# Shaping a nanobody against a bacterial DUF4258 protein

The surface this nanobody covers on its target, a bacterial DUF4258 domain-containing protein, is made of β-strands, a neighbouring loop and the end of the chain. Aromatic and aliphatic side chains lie there alongside positively charged ones. All structures and outcomes described here come from computation, and none has been measured in an experiment.

Target sequence, which may be one domain of the protein: MKIQYSKHALAKIEERKIDKTLIERVLINAELTFYDIVNRTFVGISKVKIQEFETNLVVVYTKSEENFKIVTVYPCKNIEKEIKAKEKNRWIRI

Starting nanobody: DVQLQASGGGSVQAGGSLRLSCVASQNISDFLLMGWYRQVPGSQRERVALIIQNITRNAGSVEGRFTISRDNAKNSIYLQMNNLKPEDSAVYYCRAVSSGDYWGQGTQVTVSS

Folding the sequences together gives this model.
């Protein structure tokens, strides 16, 4: 498995002090996975702890065979609201 | 609106092969997603292999053993299953997403050790 990070993703990781091992765990075994038909990206979501706070980590990525490219990452506390909004017209649960 | 008919299941010995077929009632060339899920009684359906906007995604447990393909002329997708194991025993369902989210009725696969 090879993982590349966009410049934007690296900036978000540093800004939010996200451990890259959390991102790797989401890529391997996400609790929820969606496909974004607008961006043509996969979206993996799992509960994580970041700096002692429980949240949901959203990992946006593309995949080719065993090669992953992380487009962006962000924490999201109210994941049910985010999913409800995105499933209307762009996220397909897979 | 879209009807999906899954077939090709059956009983085989471990190490054997099966080919599942799913025929759609409409042209599949415009579908956003088509693919296969499976379910063992008492568990949730799990992803097996999908084609999403021409991107193939397989479950890790079937990587290298199962191959999803499609034939637009026959409005069909296929799952070639090689080197079958007892843990592959399940009801296999095809799924398609277009204007709606559609499921077939399933086909049983049973693998004996």
């Amino acid at each position: 498995m090879k993982i590349q990070y966009s410049k934007h993703a690296l900036a978000k990781i540093e800004e939010r002090k996200i451990d890259k091992t959390l991102i790797e765990r989401v890529l391997i075994n996400a609790e929820l996975t969606f496909y974004d038909i607008v961006n043509r990206t996969f979206v993996g979501i799992s509960k994580v702890k970041i700096q002692e706070f429980e949240t949901n980590l959203v990992v946006v990525y593309t995949k080719s065979e065993e090669n992953f490219k992380i487009v962006t990452v962000y924490p999201c506390k109210n994941i049910e609201k985010e999913i409800k909004a995105k499933e209307k017209n762009r996220w397909i649960r897979i | 609106d879209v009807q999906l008919q899954a077939s090709g299941g059956g009983s085989v010995q471990a190490g054997g092969s099966l080919r599942l077929s799913c025929v759609a009632s409409q042209n599949i060339s415009d579908f956003l997603l088509m693919g296969w899920y499976r379910q063992v009684p008492g568990s949730q359906r799990e992803r097996v292999a999908l084609i999403i906007q021409n991107i193939t995604r397989n479950a890790g447990s079937v990587e290298g053993r199962f191959t999803i393909s499609r034939d637009n002329a026959k409005n069909s997708i296929y799952l070639q299953m090689n080197n079958l194991k007892p843990e592959d025993s399940a009801v296999y369902y095809c799924r398609a997403v277009s204007s709606g989210d559609y499921w077939g009725q399933g086909t049983q696969v049973t693998v004996s050790s």

Residues are numbered sequentially along each chain, without an antibody numbering scheme. Every swap is made in the binder, and each candidate is built from and compared with the incumbent, the best design up to that point.

In the starting model, binder Leu32 in CDR1 rests on target Ile37 and Ile92. Binder Leu50, Ile52, Gln53 and Arg57, in CDR2, spread across a patch that includes target Tyr35, Arg40, Phe42 and Ile94. Binder Arg47 in the framework and Arg95 in CDR3 hydrogen bond to the backbone of target Ile94 and Arg93, respectively, while binder Val97 lies against target Ile92.

## The surface around target Tyr35 and Phe42

The first candidate combines p.Leu32Ile in CDR1 with p.Gln53Arg and p.Ile55Thr in CDR2, and predicted binding is improved. Binder Ile32 keeps the contact with target Ile37 and trades Ile92 for Tyr35. Like the glutamine before it, binder Arg53 hydrogen bonds to target Tyr35 and lies against Tyr35 and Arg40, but it adds a hydrogen bond to the backbone of Ile37. That bond may offset the cost of bringing a positive charge near Arg40. Position 55 stays peripheral, brushing target Lys63 instead of Tyr35. No swap can be credited alone, and all three pass into the new incumbent.

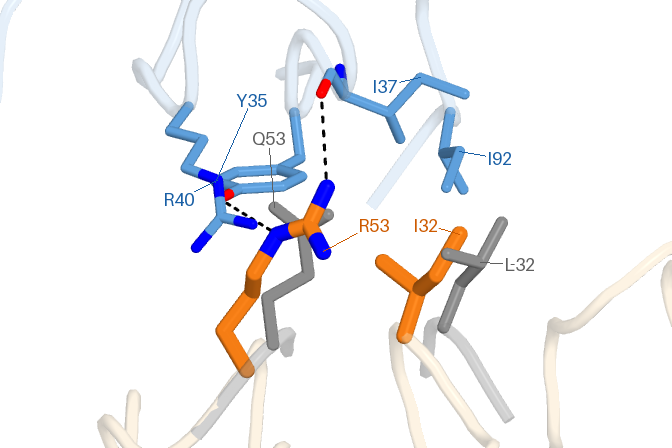
Binder swaps p.Gln53Arg and p.Leu32Ile near target Tyr35, Ile37, Arg40 and Ile92, with old side chains in gray, new ones in orange and target residues in blue. The close-ups each come from a single predicted structure, whose polar contacts are dashed; only those that persist from model to model count as bonds in the text.

With p.Leu50Glu and p.Ile52Val in CDR2 and p.Val97Leu in CDR3, predicted affinity falls sharply. Binder Glu50 only grazes target Ile94, where leucine sat snugly. The shorter Val52 retains target Phe42 but loses Tyr35 and Ile94, and Leu97 leaves target Ile92 for Tyr35. The pose shifts, and binder Arg53 loses its hydrogen bond to Tyr35. A charge beside a hydrophobic patch and a smaller side chain within it are both plausible causes. The incumbent stays.

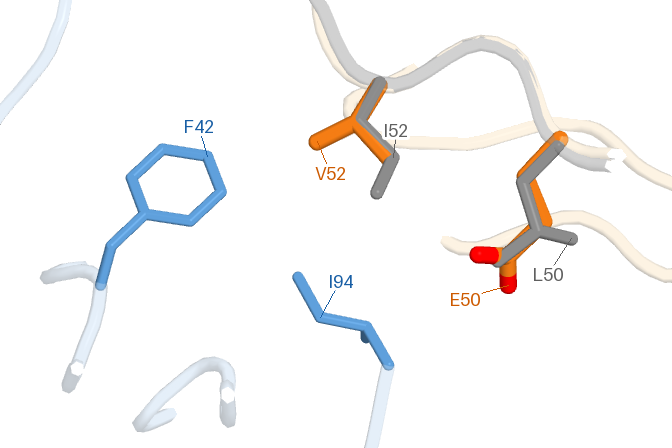
Binder swaps p.Ile52Val and p.Leu50Glu near target Phe42 and Ile94, with the old binder laid onto the new pose.

On its own, p.Ile32Ala in CDR1 is predicted to be damaging. Alanine still touches target Tyr35 but no longer reaches Ile37. The binder shifts and finds some new contacts, while its Leu50 and Ile52 both lose target Ile94. A larger aliphatic side chain at position 32 probably helps hold CDR2 in place, and isoleucine is retained.

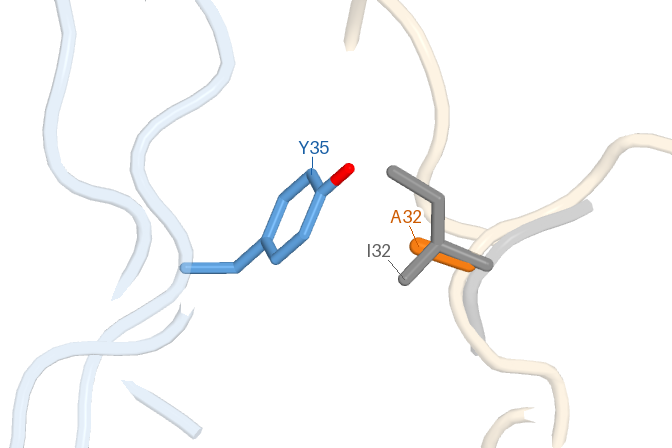
Binder swap p.Ile32Ala beside target Tyr35, with the old binder laid onto the new pose.

The CDR2 swap p.Ile52Leu gives a much poorer predicted binder. Isoleucine bridges target Tyr35, Phe42 and Ile94, whereas leucine merely skims Phe42. As the pose moves, binder Ile32, Leu50 and Arg53 also lose contacts. The two isomers have the same size but branch at different carbons, so this site appears to select for shape as well as hydrophobicity. Ile52 remains.

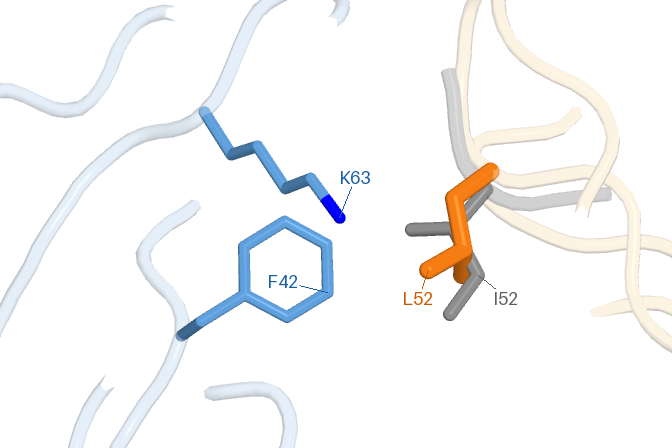
Binder swap p.Ile52Leu near target Phe42 and Lys63, with the old binder laid onto the new pose.

## The edge by target Lys63 and the end of the target chain

The candidate carrying p.Arg57Tyr in CDR2 comes out ahead in the prediction. The arginine lies against target Phe42 and Ile94 and hydrogen bonds to Tyr61, but it also puts a positive charge close to Lys63. Tyrosine keeps only the Phe42 contact, and binder Ile32, Ile52 and Arg53 each lose some packing. Because the design gains despite these losses, relief of charge repulsion is a reasonable inference. This candidate becomes the incumbent.

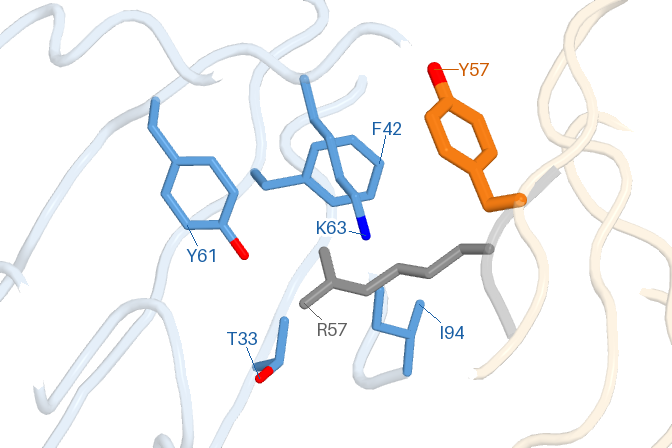
Binder swap p.Arg57Tyr among target Thr33, Phe42, Tyr61, Lys63 and Ile94.

Combining p.Ile52Met and p.Tyr57Ile in CDR2 with p.Arg95Tyr in CDR3 is predicted to be severely damaging. The model yields no reliable complex, so the new contacts are unknown. The swaps replace the binder side chains resting on target Tyr35 and Phe42, along with the arginine that bonds to the backbone of target Arg93. Their effects cannot be separated, and none is kept.

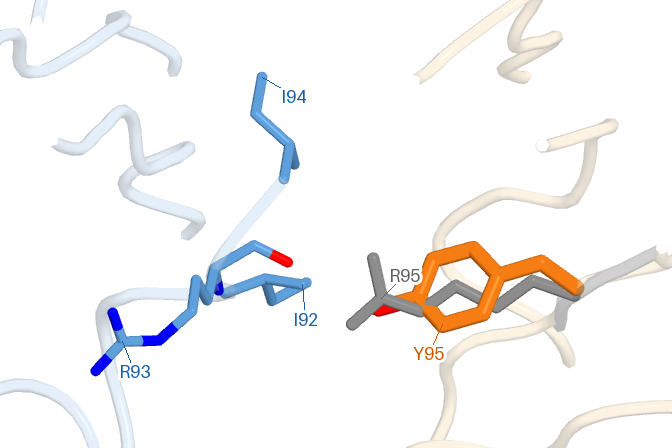
Binder swap p.Arg95Tyr near target Ile92, Arg93 and Ile94, with the variant laid onto the earlier design's pose.

The single CDR2 swap p.Tyr57Leu is predicted to be tolerated, with binding essentially unchanged. Leucine settles against target Lys63 instead of Phe42, binder Thr55 picks up Phe42, and binder Ile32 and Ile52 regain Tyr35 and Ile94, respectively. An aromatic ring therefore seems unnecessary here, which fits the idea that tyrosine helps mainly by being uncharged. With no clear gain, the incumbent keeps Tyr57.

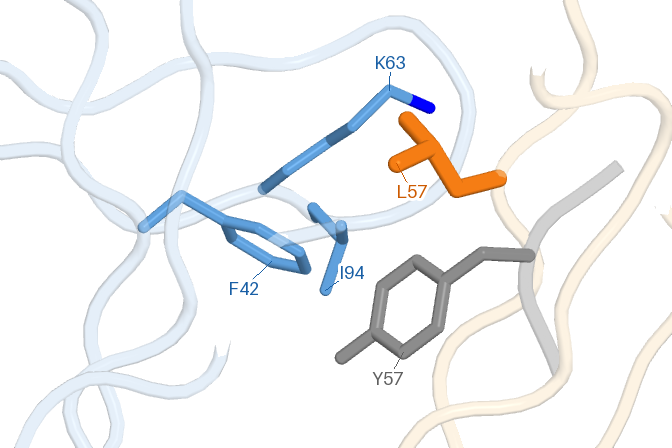
Binder swap p.Tyr57Leu near target Phe42, Lys63 and Ile94.

Predicted binding is greatly reduced by p.Leu50Phe and p.Tyr57Arg in CDR2 together with p.Arg95Asp in CDR3. The nanobody docks differently: its Phe50 meets target Ile37 instead of Ile94, and its Arg57 finds no stable partner. Binder Asp95 forms a salt bridge with target Arg40 in place of the backbone bond to Arg93. An attractive charge pair evidently need not compensate for the loss of the original arrangement, and the candidate is set aside.

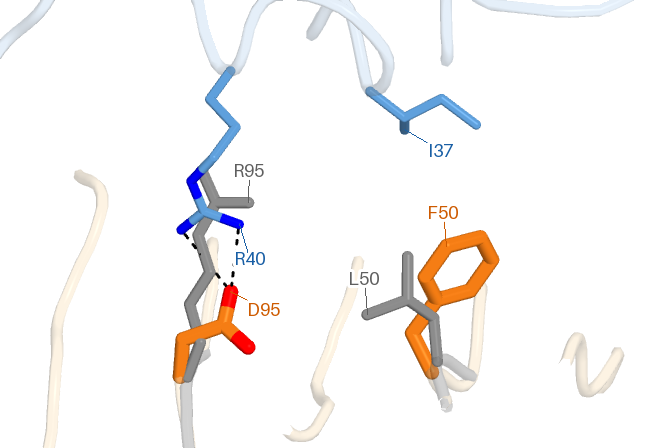
Binder swaps p.Arg95Asp and p.Leu50Phe near target Ile37 and Arg40, with the old binder laid onto the new pose.

## Where the three CDRs meet the target

A candidate with p.Ile32Leu in CDR1, p.Arg53Gly in CDR2 and p.Arg95Tyr in CDR3 comes out far behind in the prediction. No dependable pose emerges. Glycine has no side chain to reach the backbone of target Ile37 or lie along Arg40, and tyrosine may not reproduce the bond to the backbone of target Arg93. Leucine already occupies position 32 in the starting complex, so the other swaps are likelier causes. The incumbent is unchanged.

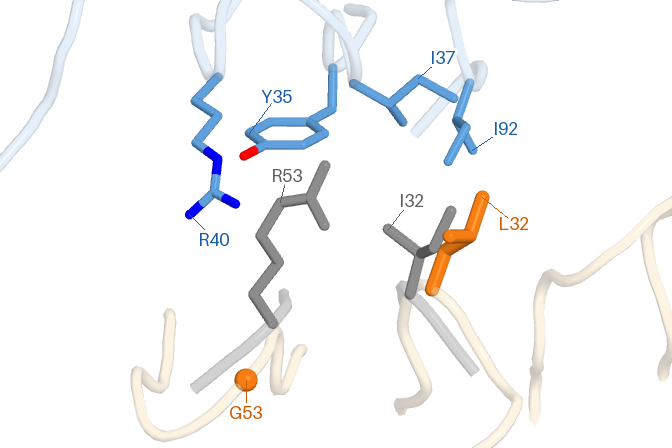
Binder swaps p.Ile32Leu and p.Arg53Gly near target Tyr35, Ile37, Arg40 and Ile92, with the variant laid onto the earlier design's pose.

When p.Ile52Lys is made alone in CDR2, predicted affinity falls steeply. The packing against target Tyr35 and Phe42 disappears, and the binder adopts another pose in which Lys52 forms a salt bridge with target Glu66. A flexible, charged side chain is probably ill suited to the aromatic surface that isoleucine covers. The swap is dropped.

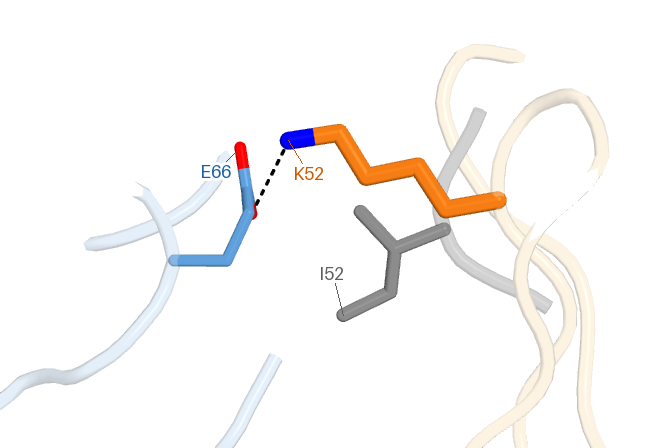
Binder swap p.Ile52Lys beside target Glu66, with the old binder laid onto the new pose.

The CDR3 swap p.Arg95Trp, also made alone, is predicted to be highly damaging. The model can no longer place the binder with confidence. Arginine offers a long, flexible arm tipped with hydrogen bond donors, well suited to reaching the backbone of target Arg93, and a rigid indole probably cannot match that geometry. This candidate isolates the importance of position 95, which stays arginine.

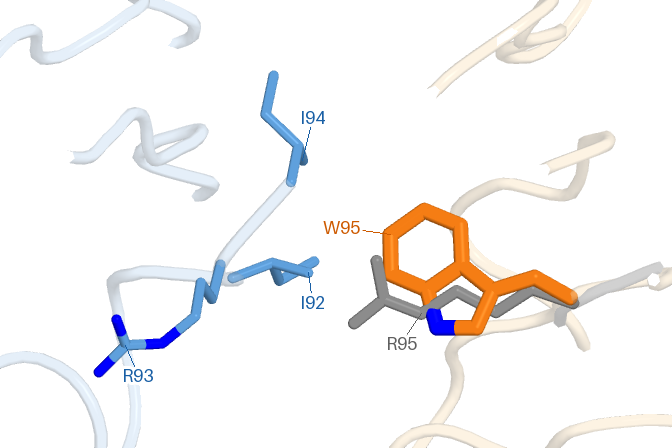
Binder swap p.Arg95Trp near target Ile92, Arg93 and Ile94, with the variant laid onto the earlier design's pose.

Together, p.Leu33Asn in CDR1, p.Ile52Thr in CDR2 and p.Arg95Ser in CDR3 make a far poorer predicted binder. The docking is too uncertain to interpret. Binder Leu33 has only glancing contact with target Ile92 and Ile94, so the other changes look more consequential. Threonine branches like isoleucine but offers less hydrophobic surface to target Tyr35 and Phe42, and serine is probably too short to reach the backbone of target Arg93. None is carried forward.

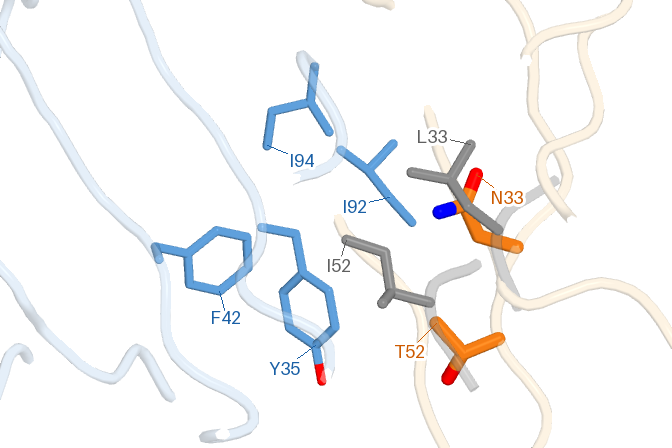
Binder swaps p.Ile52Thr and p.Leu33Asn near target Tyr35, Phe42, Ile92 and Ile94, with the variant laid onto the earlier design's pose.

For p.Leu50Gly and p.Arg53Ala in CDR2 with p.Arg95Val in CDR3, predicted binding is much reduced. The binder takes a different pose, and none of the new residues holds a persistent contact. Each swap shortens a side chain, removing the packing on target Ile94 or the backbone bonds to target Ile37 and Arg93. The blame cannot be apportioned, and the incumbent stands.

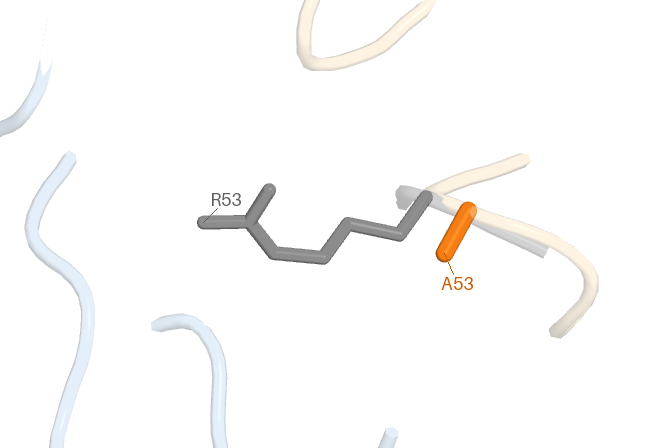
Binder swap p.Arg53Ala, with the old binder laid onto the new pose and no target residue close enough to be drawn.

## CDR2 and its flanking contacts

The combination of p.Ile28Thr in CDR1 with p.Thr56Ile, p.Tyr57Leu and p.Asn58Tyr in CDR2 is predicted to be advantageous. Binder Leu57 now lies against both target Phe42 and Lys63, and Ile56 lightly touches Lys63. Positions 28 and 58 make no lasting target contact before or after. Elsewhere, binder Ile32 and Arg53 recover packing on target Tyr35, as Ile52 does on Ile94. Since p.Tyr57Leu alone makes little difference, the gain presumably involves the accompanying swaps, perhaps through loop shape, though the contacts do not show which. All four enter the new incumbent.

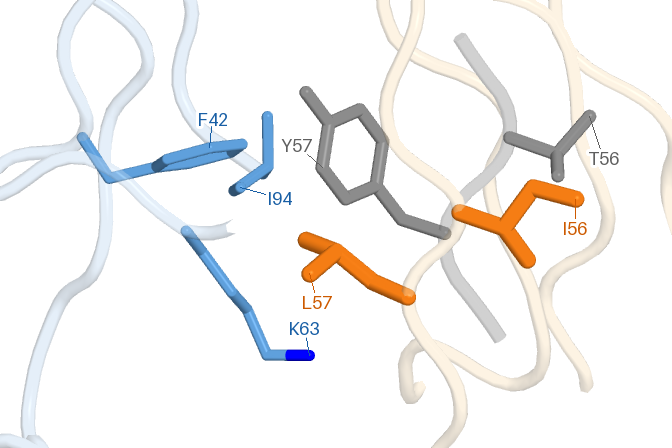
Binder swaps p.Tyr57Leu and p.Thr56Ile near target Phe42, Lys63 and Ile94.

With p.Leu33Pro in CDR1 and p.Leu50Gly and p.Arg53Gln in CDR2, the design comes out far behind in the prediction. No credible complex is obtained. Glutamine returns position 53 to the starting residue, which lacks the bond to the backbone of target Ile37. Glycine removes the leucine resting on target Ile94, and proline may distort the binder's own backbone. These causes remain entangled, and the swaps are discarded.

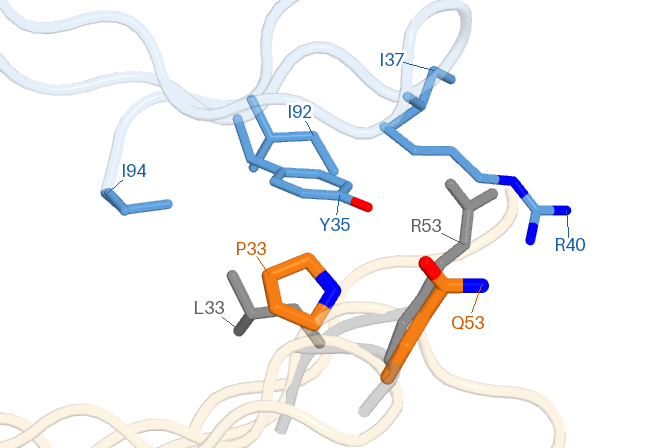
Binder swaps p.Arg53Gln and p.Leu33Pro near target Tyr35, Ile37, Arg40, Ile92 and Ile94, with the variant laid onto the earlier design's pose.

Predicted affinity falls a long way with p.Leu50Phe and p.Arg53Glu in CDR2 plus p.Arg95Ser and p.Val97Ala in CDR3. Again the binder's placement is unresolved. Glutamate might seem a natural partner for target Arg40, but it cannot donate a hydrogen bond to a backbone carbonyl as arginine can. The other swaps alter the side chains facing target Ile92, Arg93 and Ile94, so this is no clean test of charge pairing. The incumbent holds.

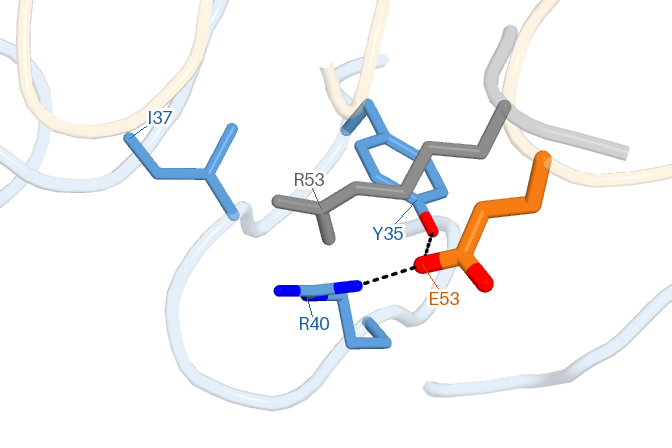
Binder swap p.Arg53Glu near target Tyr35, Ile37 and Arg40.

The lone CDR2 swap p.Arg53Lys gives a poorer predicted binder. Lysine still lies against target Tyr35, but it loses the hydrogen bonds to Tyr35 and the Ile37 backbone, along with the packing on Arg40. Since the charge is preserved, arginine's advantage probably comes from its flat guanidinium group, which can donate hydrogen bonds in several directions. Arg53 is kept.

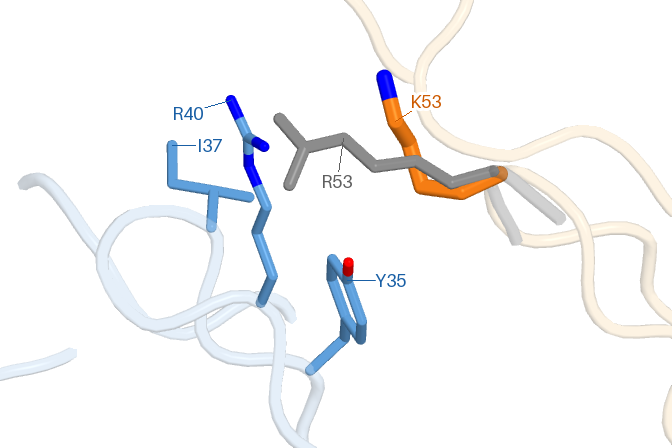
Binder swap p.Arg53Lys near target Tyr35, Ile37 and Arg40.

## What the target wants from a binder

The best design overall carries p.Ile28Thr, p.Leu32Ile, p.Gln53Arg, p.Ile55Thr, p.Thr56Ile, p.Arg57Leu and p.Asn58Tyr. It is a far better predicted binder than the starting nanobody, and its interface is modelled with confidence.

Final nanobody: DVQLQASGGGSVQAGGSLRLSCVASQNTSDFILMGWYRQVPGSQRERVALIIRNTILYAGSVEGRFTISRDNAKNSIYLQMNNLKPEDSAVYYCRAVSSGDYWGQGTQVTVSS

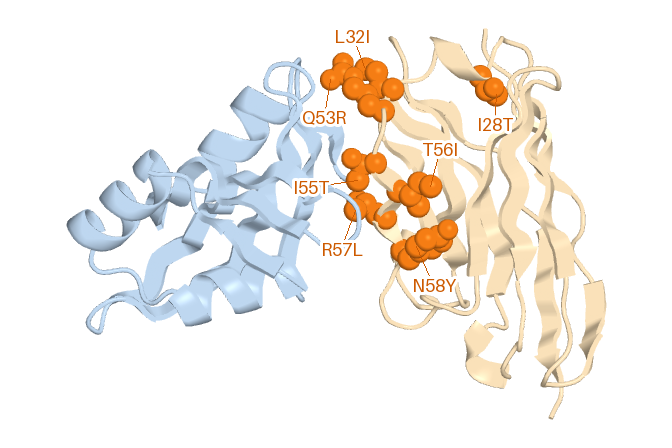
The whole final complex, with the target in pale blue, the binder in pale orange and side chains that differ from the start as orange spheres.

The predictions favor a closely fitted hydrophobic centre. Binder Ile52 spans target Tyr35, Phe42 and Ile94, and neither leucine nor lysine can replace it. Position 32 needs enough aliphatic bulk to reach target Ile37, which isoleucine supplies and alanine does not. Binder Leu50 and Val97 cover target Ile94 and Ile92, although they are varied only alongside other swaps.

Around that centre, the predictions favor arginines that bond to the target's backbone: binder Arg53 to Ile37, with a further bond to the Tyr35 side chain, and binder Arg95 to Arg93. Binder Arg47 bonds to the backbone of target Ile94 but is never varied. At the edge by target Phe42 and Lys63, position 57 does well with an uncharged tyrosine or leucine, and in the final model binder Thr55 rests on both target residues and bonds to the Lys63 backbone.

The changes to avoid, according to these predictions, are reshaping or charging position 52, trimming position 32 to alanine, replacing Arg53 or Arg95, and placing a positive charge at position 57 beside target Lys63.